Researcher: The target is a YABBY protein C-terminal domain-containing protein from Agaricomycetes, and the binder is a nanobody.

Target sequence: MAPTTTTKAATQKPAKKTKSTGGGGRKKLTPFNKFMQTEMQRLKEDEPDLQHKERFKLATANWKHAPENPKKVA

Starting nanobody: QVQLVESGGGLVQAGGSLRLSCAASGFTSSIFATAWFRRAPGKEREFVAAIYRAEDVTFYTDSVKGRFTISRDHAKNTVSLQMNSLRPEDTAVYYCATKGYRPGYSYWGQGTRVTVSA

Structure prediction before any mutation:
């Protein structure tokens, strides 16, 4: 009997995408900033018991082990 | 499957201390966080403290900061909650729970009762 590791967590509609057009260059997201953007949204759903600044602290700890991090800690 | 057994609850006077333990067995390598929740009579379960596998990062609800300390013993697969300066409002059944990568806490202990008398 193998444990099931996949559960649909689809609980929210995606927000309507806002197109950024011609408004001057925005800085390209670094791998860290890109990771943090996605990770903070994930933690908001996954960690409702944590405050925003606590989710940020956890996200930066998770970054140290993230596959996206070129200097990840094993 | 993860199984959790809490211990260390009891009756203590205000200002006293208790140490709760949560022993995990089974698929413990799947545990990404362990937390303590508590439920006072007539109230909903509330978050108390958590410790995460990532860097042993810890978090506490405001009412217990500076008084409670959560820690992890990696060799024993045990998470402890040291509760100091206990107050009558800390009276509750305390539950440990674990989560993996999936949202939410999937495994729960049966709870250990803590009563703090004035």
């Amino acid at each position: 009997m193998a444990p099931t590791t996949t559960t649909k967590a689809a609980t929210q509609k995606p927000a309507k995408k806002t197109k950024s057009t011609g408004g001057g260059g925005r800085k390209k997201l670094t791998p860290f900033n890109k990771f943090m953007q996605t990770e903070m949204q994930r933690l908001k759903e996954d960690e409702p018991d944590l405050q925003h600044k606590e989710r940020f602290k956890l996200a930066t700890a998770n970054w140290k082990h993230a596959p996206e991090n070129p200097k990840k800690v094993a | 499957q993860v199984q959790l057994v809490e211990s260390g609850g009891g009756l203590v006077q205000a200002g006293g201390s208790l140490r709760l333990s949560c022993a995990a067995s089974g698929f413990t390598s799947s545990i990404f966080a362990t937390a303590w929740f508590r439920r006072a009579p007539g109230k909903e379960r509330e978050f108390v403290a958590a410790i995460y596998r990532a860097e042993d990062v810890t978090f506490y609800t405001d009412s217990v900061k500076g008084r409670f300390t959560i820690s992890r013993d990696h060799a024993k697969n045990t998470v402890s909650l040291q509760m100091n300066s206990l107050r009558p409002e800390d009276t509750a059944v305390y539950y440990c729970a674990t989560k993996g990568y999936r949202p939410g806490y999937s495994y729960w202990g049966q709870g250990t009762r803590v009563t703090v008398s004035a």

Where do they meet?

Modeller: On a largely helical site, where the target's acidic D46, E47 and D49 lead into a stretch bearing the nonpolar L50, L58 and A61. The nanobody reaches it with CDR2, CDR3 and the framework. Numbering is sequential along each chain, not an antibody scheme. All structures and binding outcomes here are computed, not measured.

Researcher: What does A54->V do in the binder's CDR2?

Modeller: Predicted affinity increases greatly, and this mutant becomes the current lead. Alanine touches the target's A61, while valine also reaches N62, probably because its branched side chain fits the helix surface more fully. Elsewhere, binder P103 picks up target P48, and binder F59 loses target L58.

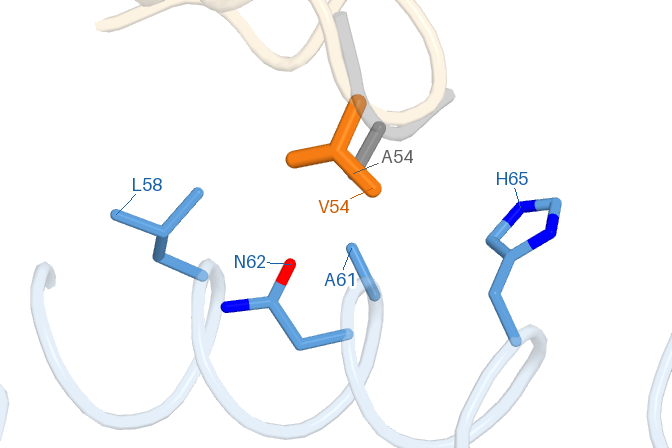
A54->V is shown with the old side chain gray, the new one orange, and target L58, A61, N62 and H65 blue. The close-ups each come from a single predicted structure, whose polar contacts are dashed; the text counts only contacts that most of the models share.

Researcher: And V54->L at the same position?

Modeller: It is expected to be a much weaker binder, so valine stays. Leucine rests against target H65 and gives up A61 and N62. Both side chains are nonpolar, which suggests that shape matters here.

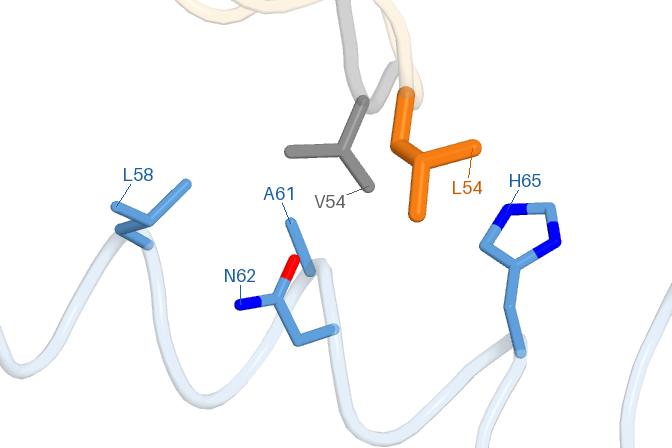
V54->L is shown with target L58, A61, N62 and H65.

Researcher: What about T58->G in CDR2 with G104->R in CDR3?

Modeller: The pair is predicted to improve binding, and both edits join the current lead. Position 58 loses a backbone hydrogen bond to target K57, and neither new residue makes a lasting contact. Binder K99 gains a hydrogen bond to the backbone of target D46, amid other shifts. Extra positive charge may suit the acidic patch, but neither edit can be credited alone.

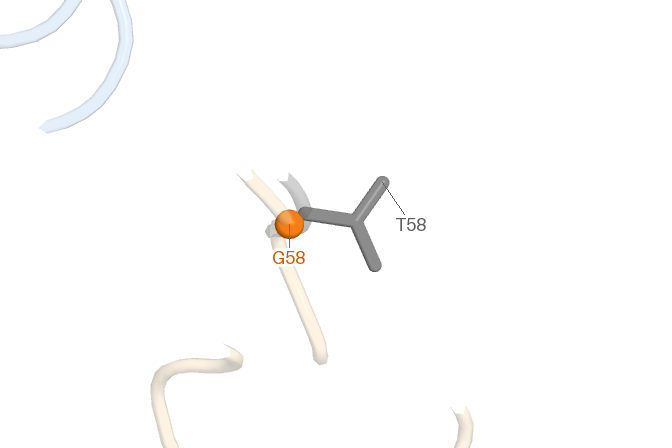
T58->G is shown, with no target residue near enough to draw.

Researcher: How does A33->G in CDR1 fare with G58->T?

Modeller: Predicted affinity decreases, and neither edit is kept. Neither position holds on to the target before or after, so the contacts do not explain the loss.

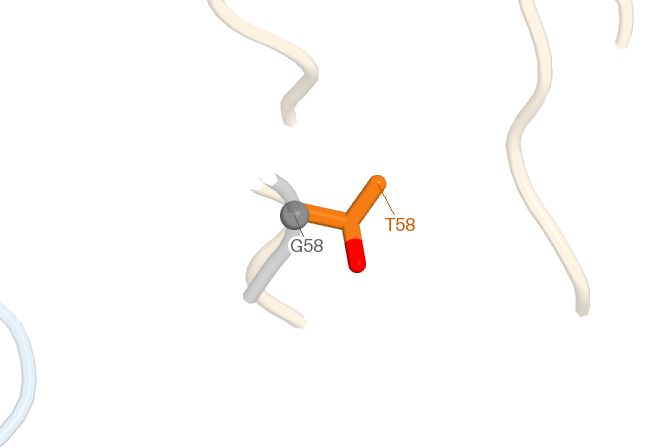
G58->T is shown, with no target residue in drawing range.

Researcher: What happens with Y52->W in CDR2?

Modeller: It is expected to reduce affinity sharply. The binder's tyrosine lies against target E47, L50 and L58 and hydrogen-bonds to E47. Tryptophan keeps the packing but loses that bond, which points to an important role for the tyrosine hydroxyl.

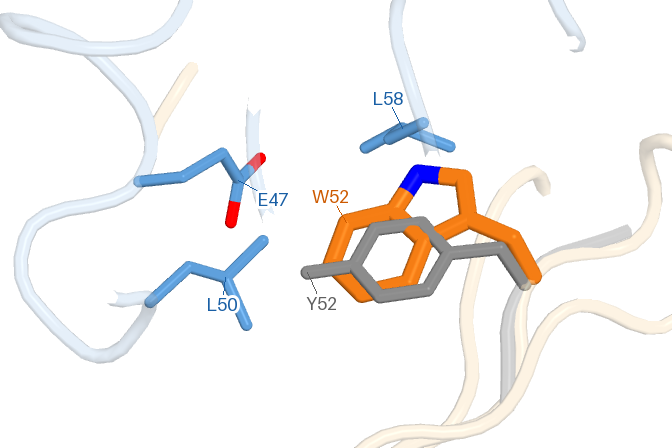
Y52->W is shown beside target E47, L50 and L58.

Researcher: And V54->Y together with P103->N in CDR3?

Modeller: Predicted affinity is about the same, so the current lead stands. Position 54 trades target A61 for N62 and H65, while position 103 lets go of target D46. Binder Y101 gains hydrogen bonds to target E39 and R42, so gains and losses may cancel.

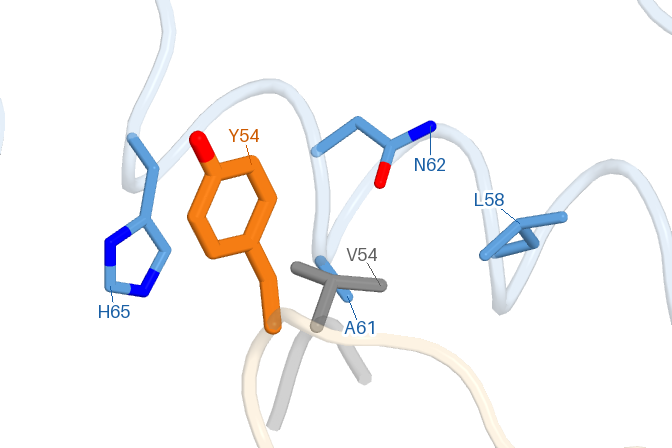
V54->Y is shown with target L58, A61, N62 and H65.

Researcher: What does Y52->I do?

Modeller: This mutant is expected to be a far weaker binder. It cannot be placed reliably on the target, so its contacts are unknown. Isoleucine has neither a ring nor a hydroxyl for target E47, suggesting that nonpolar bulk is not enough.

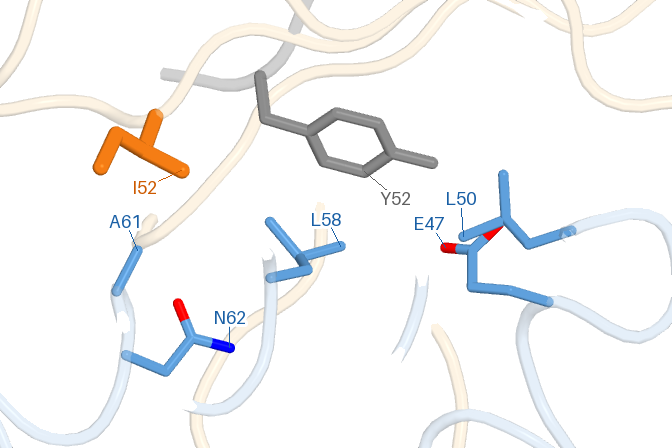
Y52->I is shown with target E47, L50, L58, A61 and N62.

Researcher: How about K99->Y in CDR3?

Modeller: It is predicted to impair binding severely. Lysine forms a salt bridge with target E47 and a hydrogen bond to the backbone of D46. The mutant's placement is uncertain, but losing a positive charge beside these acids is a plausible cause.

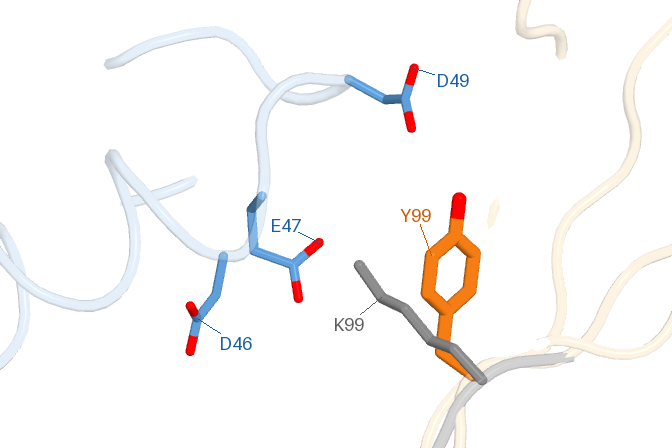
K99->Y is laid onto the earlier design's pose, beside target D46, E47 and D49.

Researcher: And P103->G?

Modeller: It is expected to enhance affinity, and this mutant is now the current lead. Proline rests against target D46, whereas glycine makes a backbone hydrogen bond to it. Glycine has the amide hydrogen that proline lacks, and its flexibility may let the loop settle closer. Binder Y101 also gains packing and hydrogen bonds with target R42, though binder K99 loses its bond to the D46 backbone.

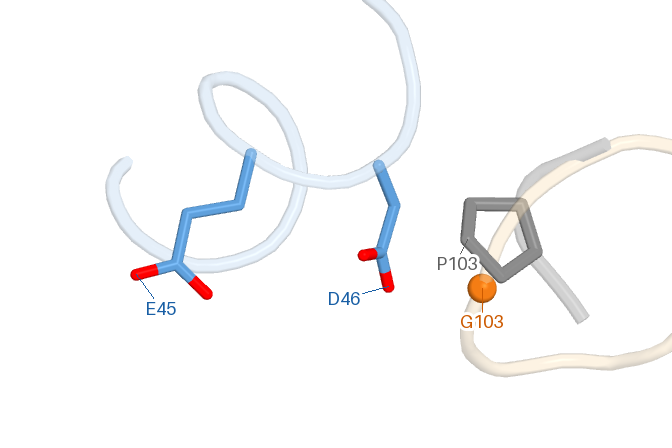
P103->G is shown beside target E45 and D46.

Researcher: What about its neighbour, R102->Y?

Modeller: Predicted affinity hardly changes, and arginine stays. It forms salt bridges with target E45 and D46, but also presses against the like-charged R42. Tyrosine keeps only the R42 contact, so relief from repulsion may offset the lost bridges.

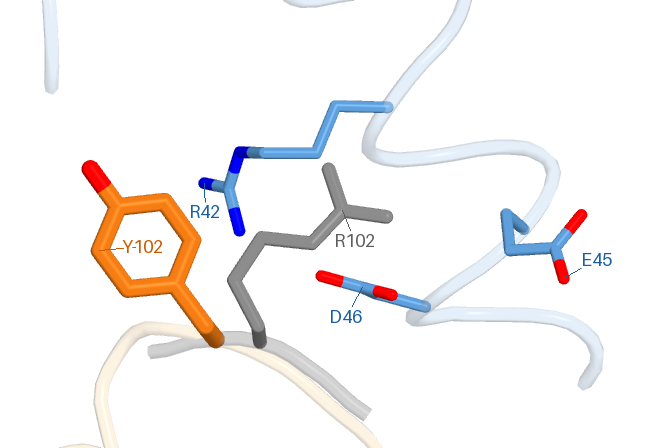
R102->Y is shown with target R42, E45 and D46.

Researcher: What does G58->T do alone?

Modeller: It is expected to leave affinity much the same, and is not carried forward. Neither residue steadily touches the target. Binder R102 loses its salt bridges while binder R104 meets target D46, hinting that those bridges are dispensable.

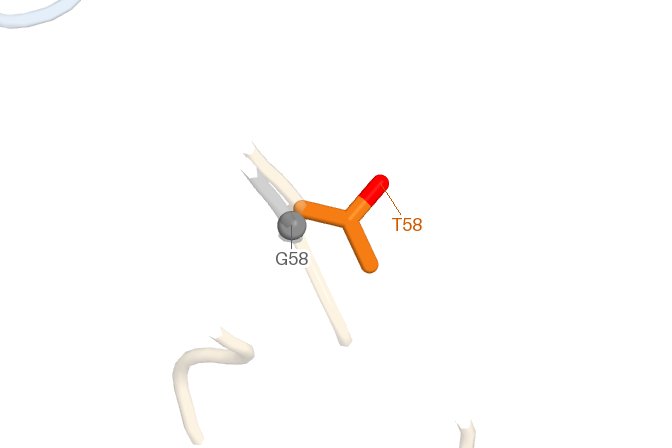
G58->T is shown, with no target residue close enough to include.

Researcher: And E55->Y in CDR2?

Modeller: That is predicted to impair binding. Glutamate makes a salt bridge with target K64 and a hydrogen bond to H65. Tyrosine replaces them with packing against A61, apparently a poor exchange for those polar partners.

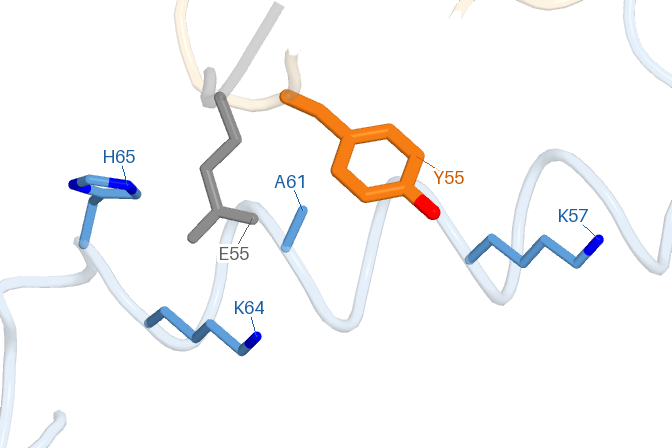
E55->Y is shown with target K57, A61, K64 and H65.

Researcher: How does R102->T fare with G103->N?

Modeller: Predicted affinity decreases steeply. Threonine retains none of arginine's contacts, and asparagine bonds to target D46 through its side chain instead of its backbone. Binder Y101 also loses its hydrogen bonds to target R42, and binder E55 its bridge to target K64. The loop may be seated differently, though the edits' effects cannot be separated.

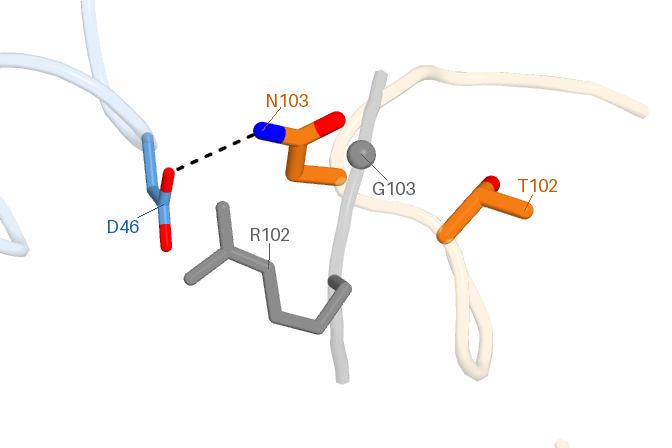
R102->T and G103->N are shown near target D46, with the old binder laid onto the new pose.

Researcher: What about E55->G with R102->G?

Modeller: This is expected to be a much weaker binder, and no trustworthy bound arrangement emerges. The edits remove the side chains that pair with target K64, E45 and D46, and the glycines may also loosen both loops.

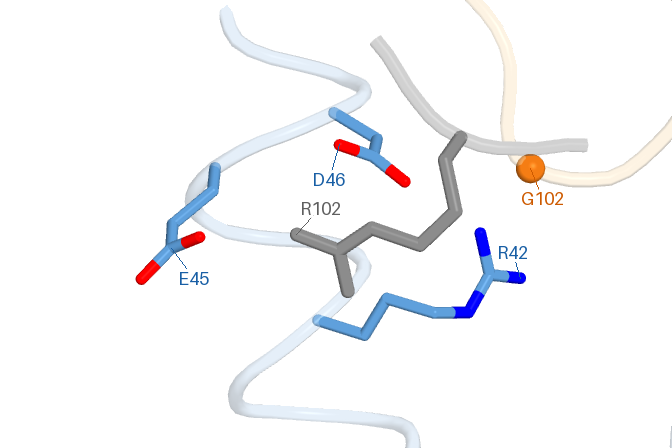
R102->G is shown with target R42, E45 and D46.

Researcher: And G58->T with G103->S?

Modeller: Predicted affinity stays roughly level, and the current lead is retained. Position 58 still has no lasting contact, while serine only grazes target D46, losing glycine's backbone bond. Binder K99 and R104 gain packing against target E47 and D46 respectively, which may compensate.

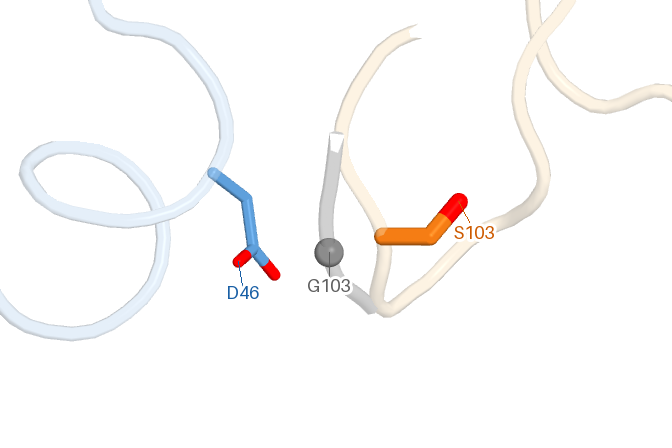
G103->S is shown beside target D46.

Researcher: What happens with Y52->R and V54->S?

Modeller: Together they are expected to reduce affinity greatly. The mutant has no dependable placement to inspect. Charged and polar replacements probably suit the surface around target L50, L58 and A61 less well than tyrosine and valine do.

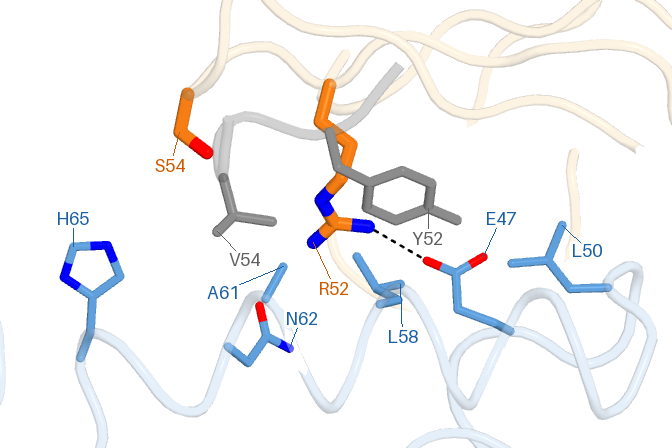
Y52->R and V54->S are shown with target E47, L50, L58, A61, N62 and H65.

Researcher: How about R102->S with R104->K?

Modeller: The mutant is expected to bind about as well, and is not adopted. Serine only brushes target R42 and D46, without the salt bridges. Lysine loses binder R104's contact with target P48 and its hydrogen bond to the E45 backbone. The contacts do not explain why this costs so little.

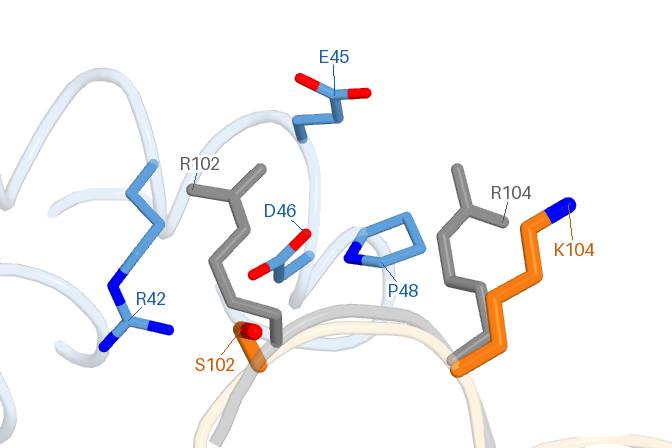
R102->S and R104->K are shown with target R42, E45, D46 and P48.

Researcher: And V54->F with G103->K?

Modeller: Predicted affinity decreases. In the current lead, valine sits against target A61, N62 and H65, whereas phenylalanine scarcely meets H65. Lysine loses glycine's backbone bond to target D46. Either loss could contribute.

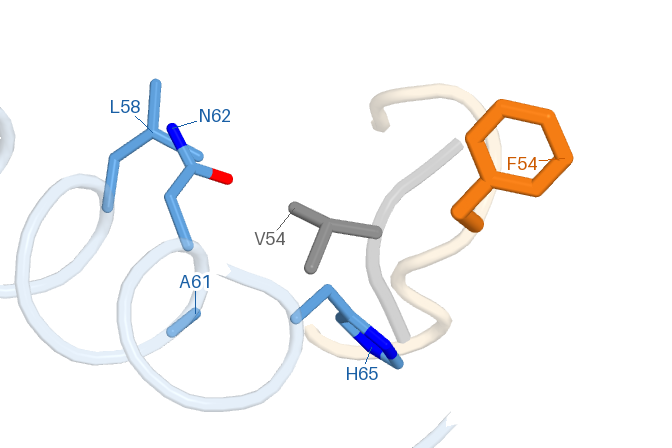
V54->F is shown with target L58, A61, N62 and H65.

Researcher: What does F59->Y in CDR2 do with R102->Q?

Modeller: The combination is predicted to impair binding. Tyrosine keeps target L50, E54 and K57 but loses L58, while glutamine only skims target R42 and D46. Binder E55 also loses its bond to target H65. Since some other replacements at 102 are tolerated, the added hydroxyl is a suspect, but no mutant isolates it.

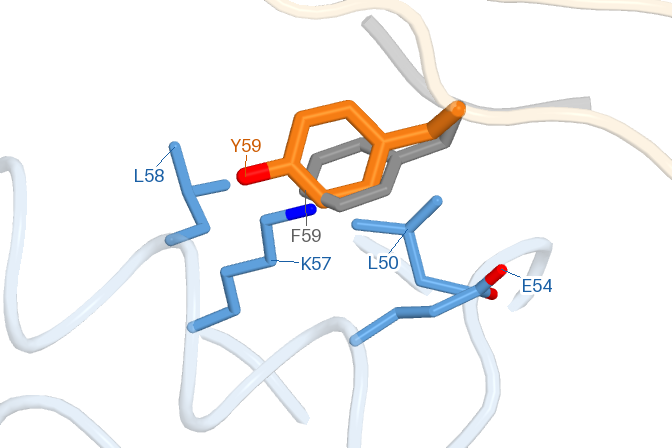
F59->Y is shown with target L50, E54, K57 and L58.

Researcher: Which design ranks highest overall?

Modeller: The one carrying A54->V, T58->G, P103->G and G104->R. It is expected to be a much stronger binder than the start, and its interface is confidently predicted.

Its sequence is: QVQLVESGGGLVQAGGSLRLSCAASGFTSSIFATAWFRRAPGKEREFVAAIYRVEDVGFYTDSVKGRFTISRDHAKNTVSLQMNSLRPEDTAVYYCATKGYRGRYSYWGQGTRVTVSA

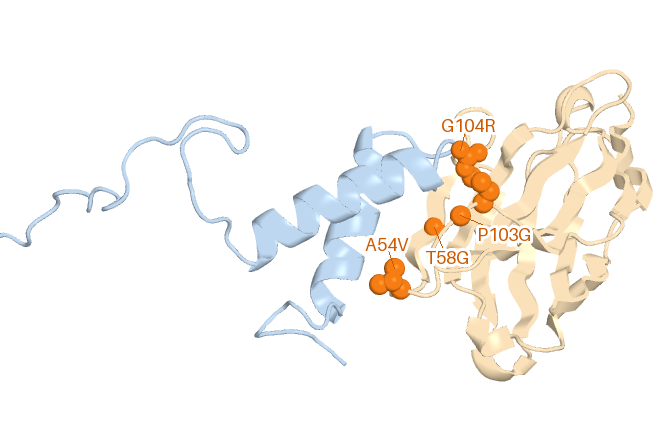
The whole final complex is shown with the target pale blue, the binder pale orange, and side chains that differ from the start as orange spheres.

Researcher: What does this target want from a binder?

Modeller: In CDR2, the predictions favor tyrosine at 52, packing against target L50 and L58 while hydrogen-bonding to E47. They favor valine at 54, against the target helix around A61, and glutamate at 55, facing target K64 and H65. Phenylalanine at 59 also looks preferable, on weaker evidence.

In CDR3, they favor lysine at 99 to pair with target E47, and glycine at 103, where the backbone reaches target D46 as binder Y101 engages target R42. Serine at 103 is tolerated alongside G58->T. Binder positions 58, 102 and 104 are more forgiving, although several paired edits involving 102 lower predicted affinity. In the framework, F37 and F47 meet target D49, and binder K65 pairs with target E54, but no edit tests their importance.

The predictions argue against replacing binder Y52 or K99, putting leucine at 54, or removing the acid at 55. Extra bulk is no dependable gain at this site, where shape and well-placed polar partners appear to matter more.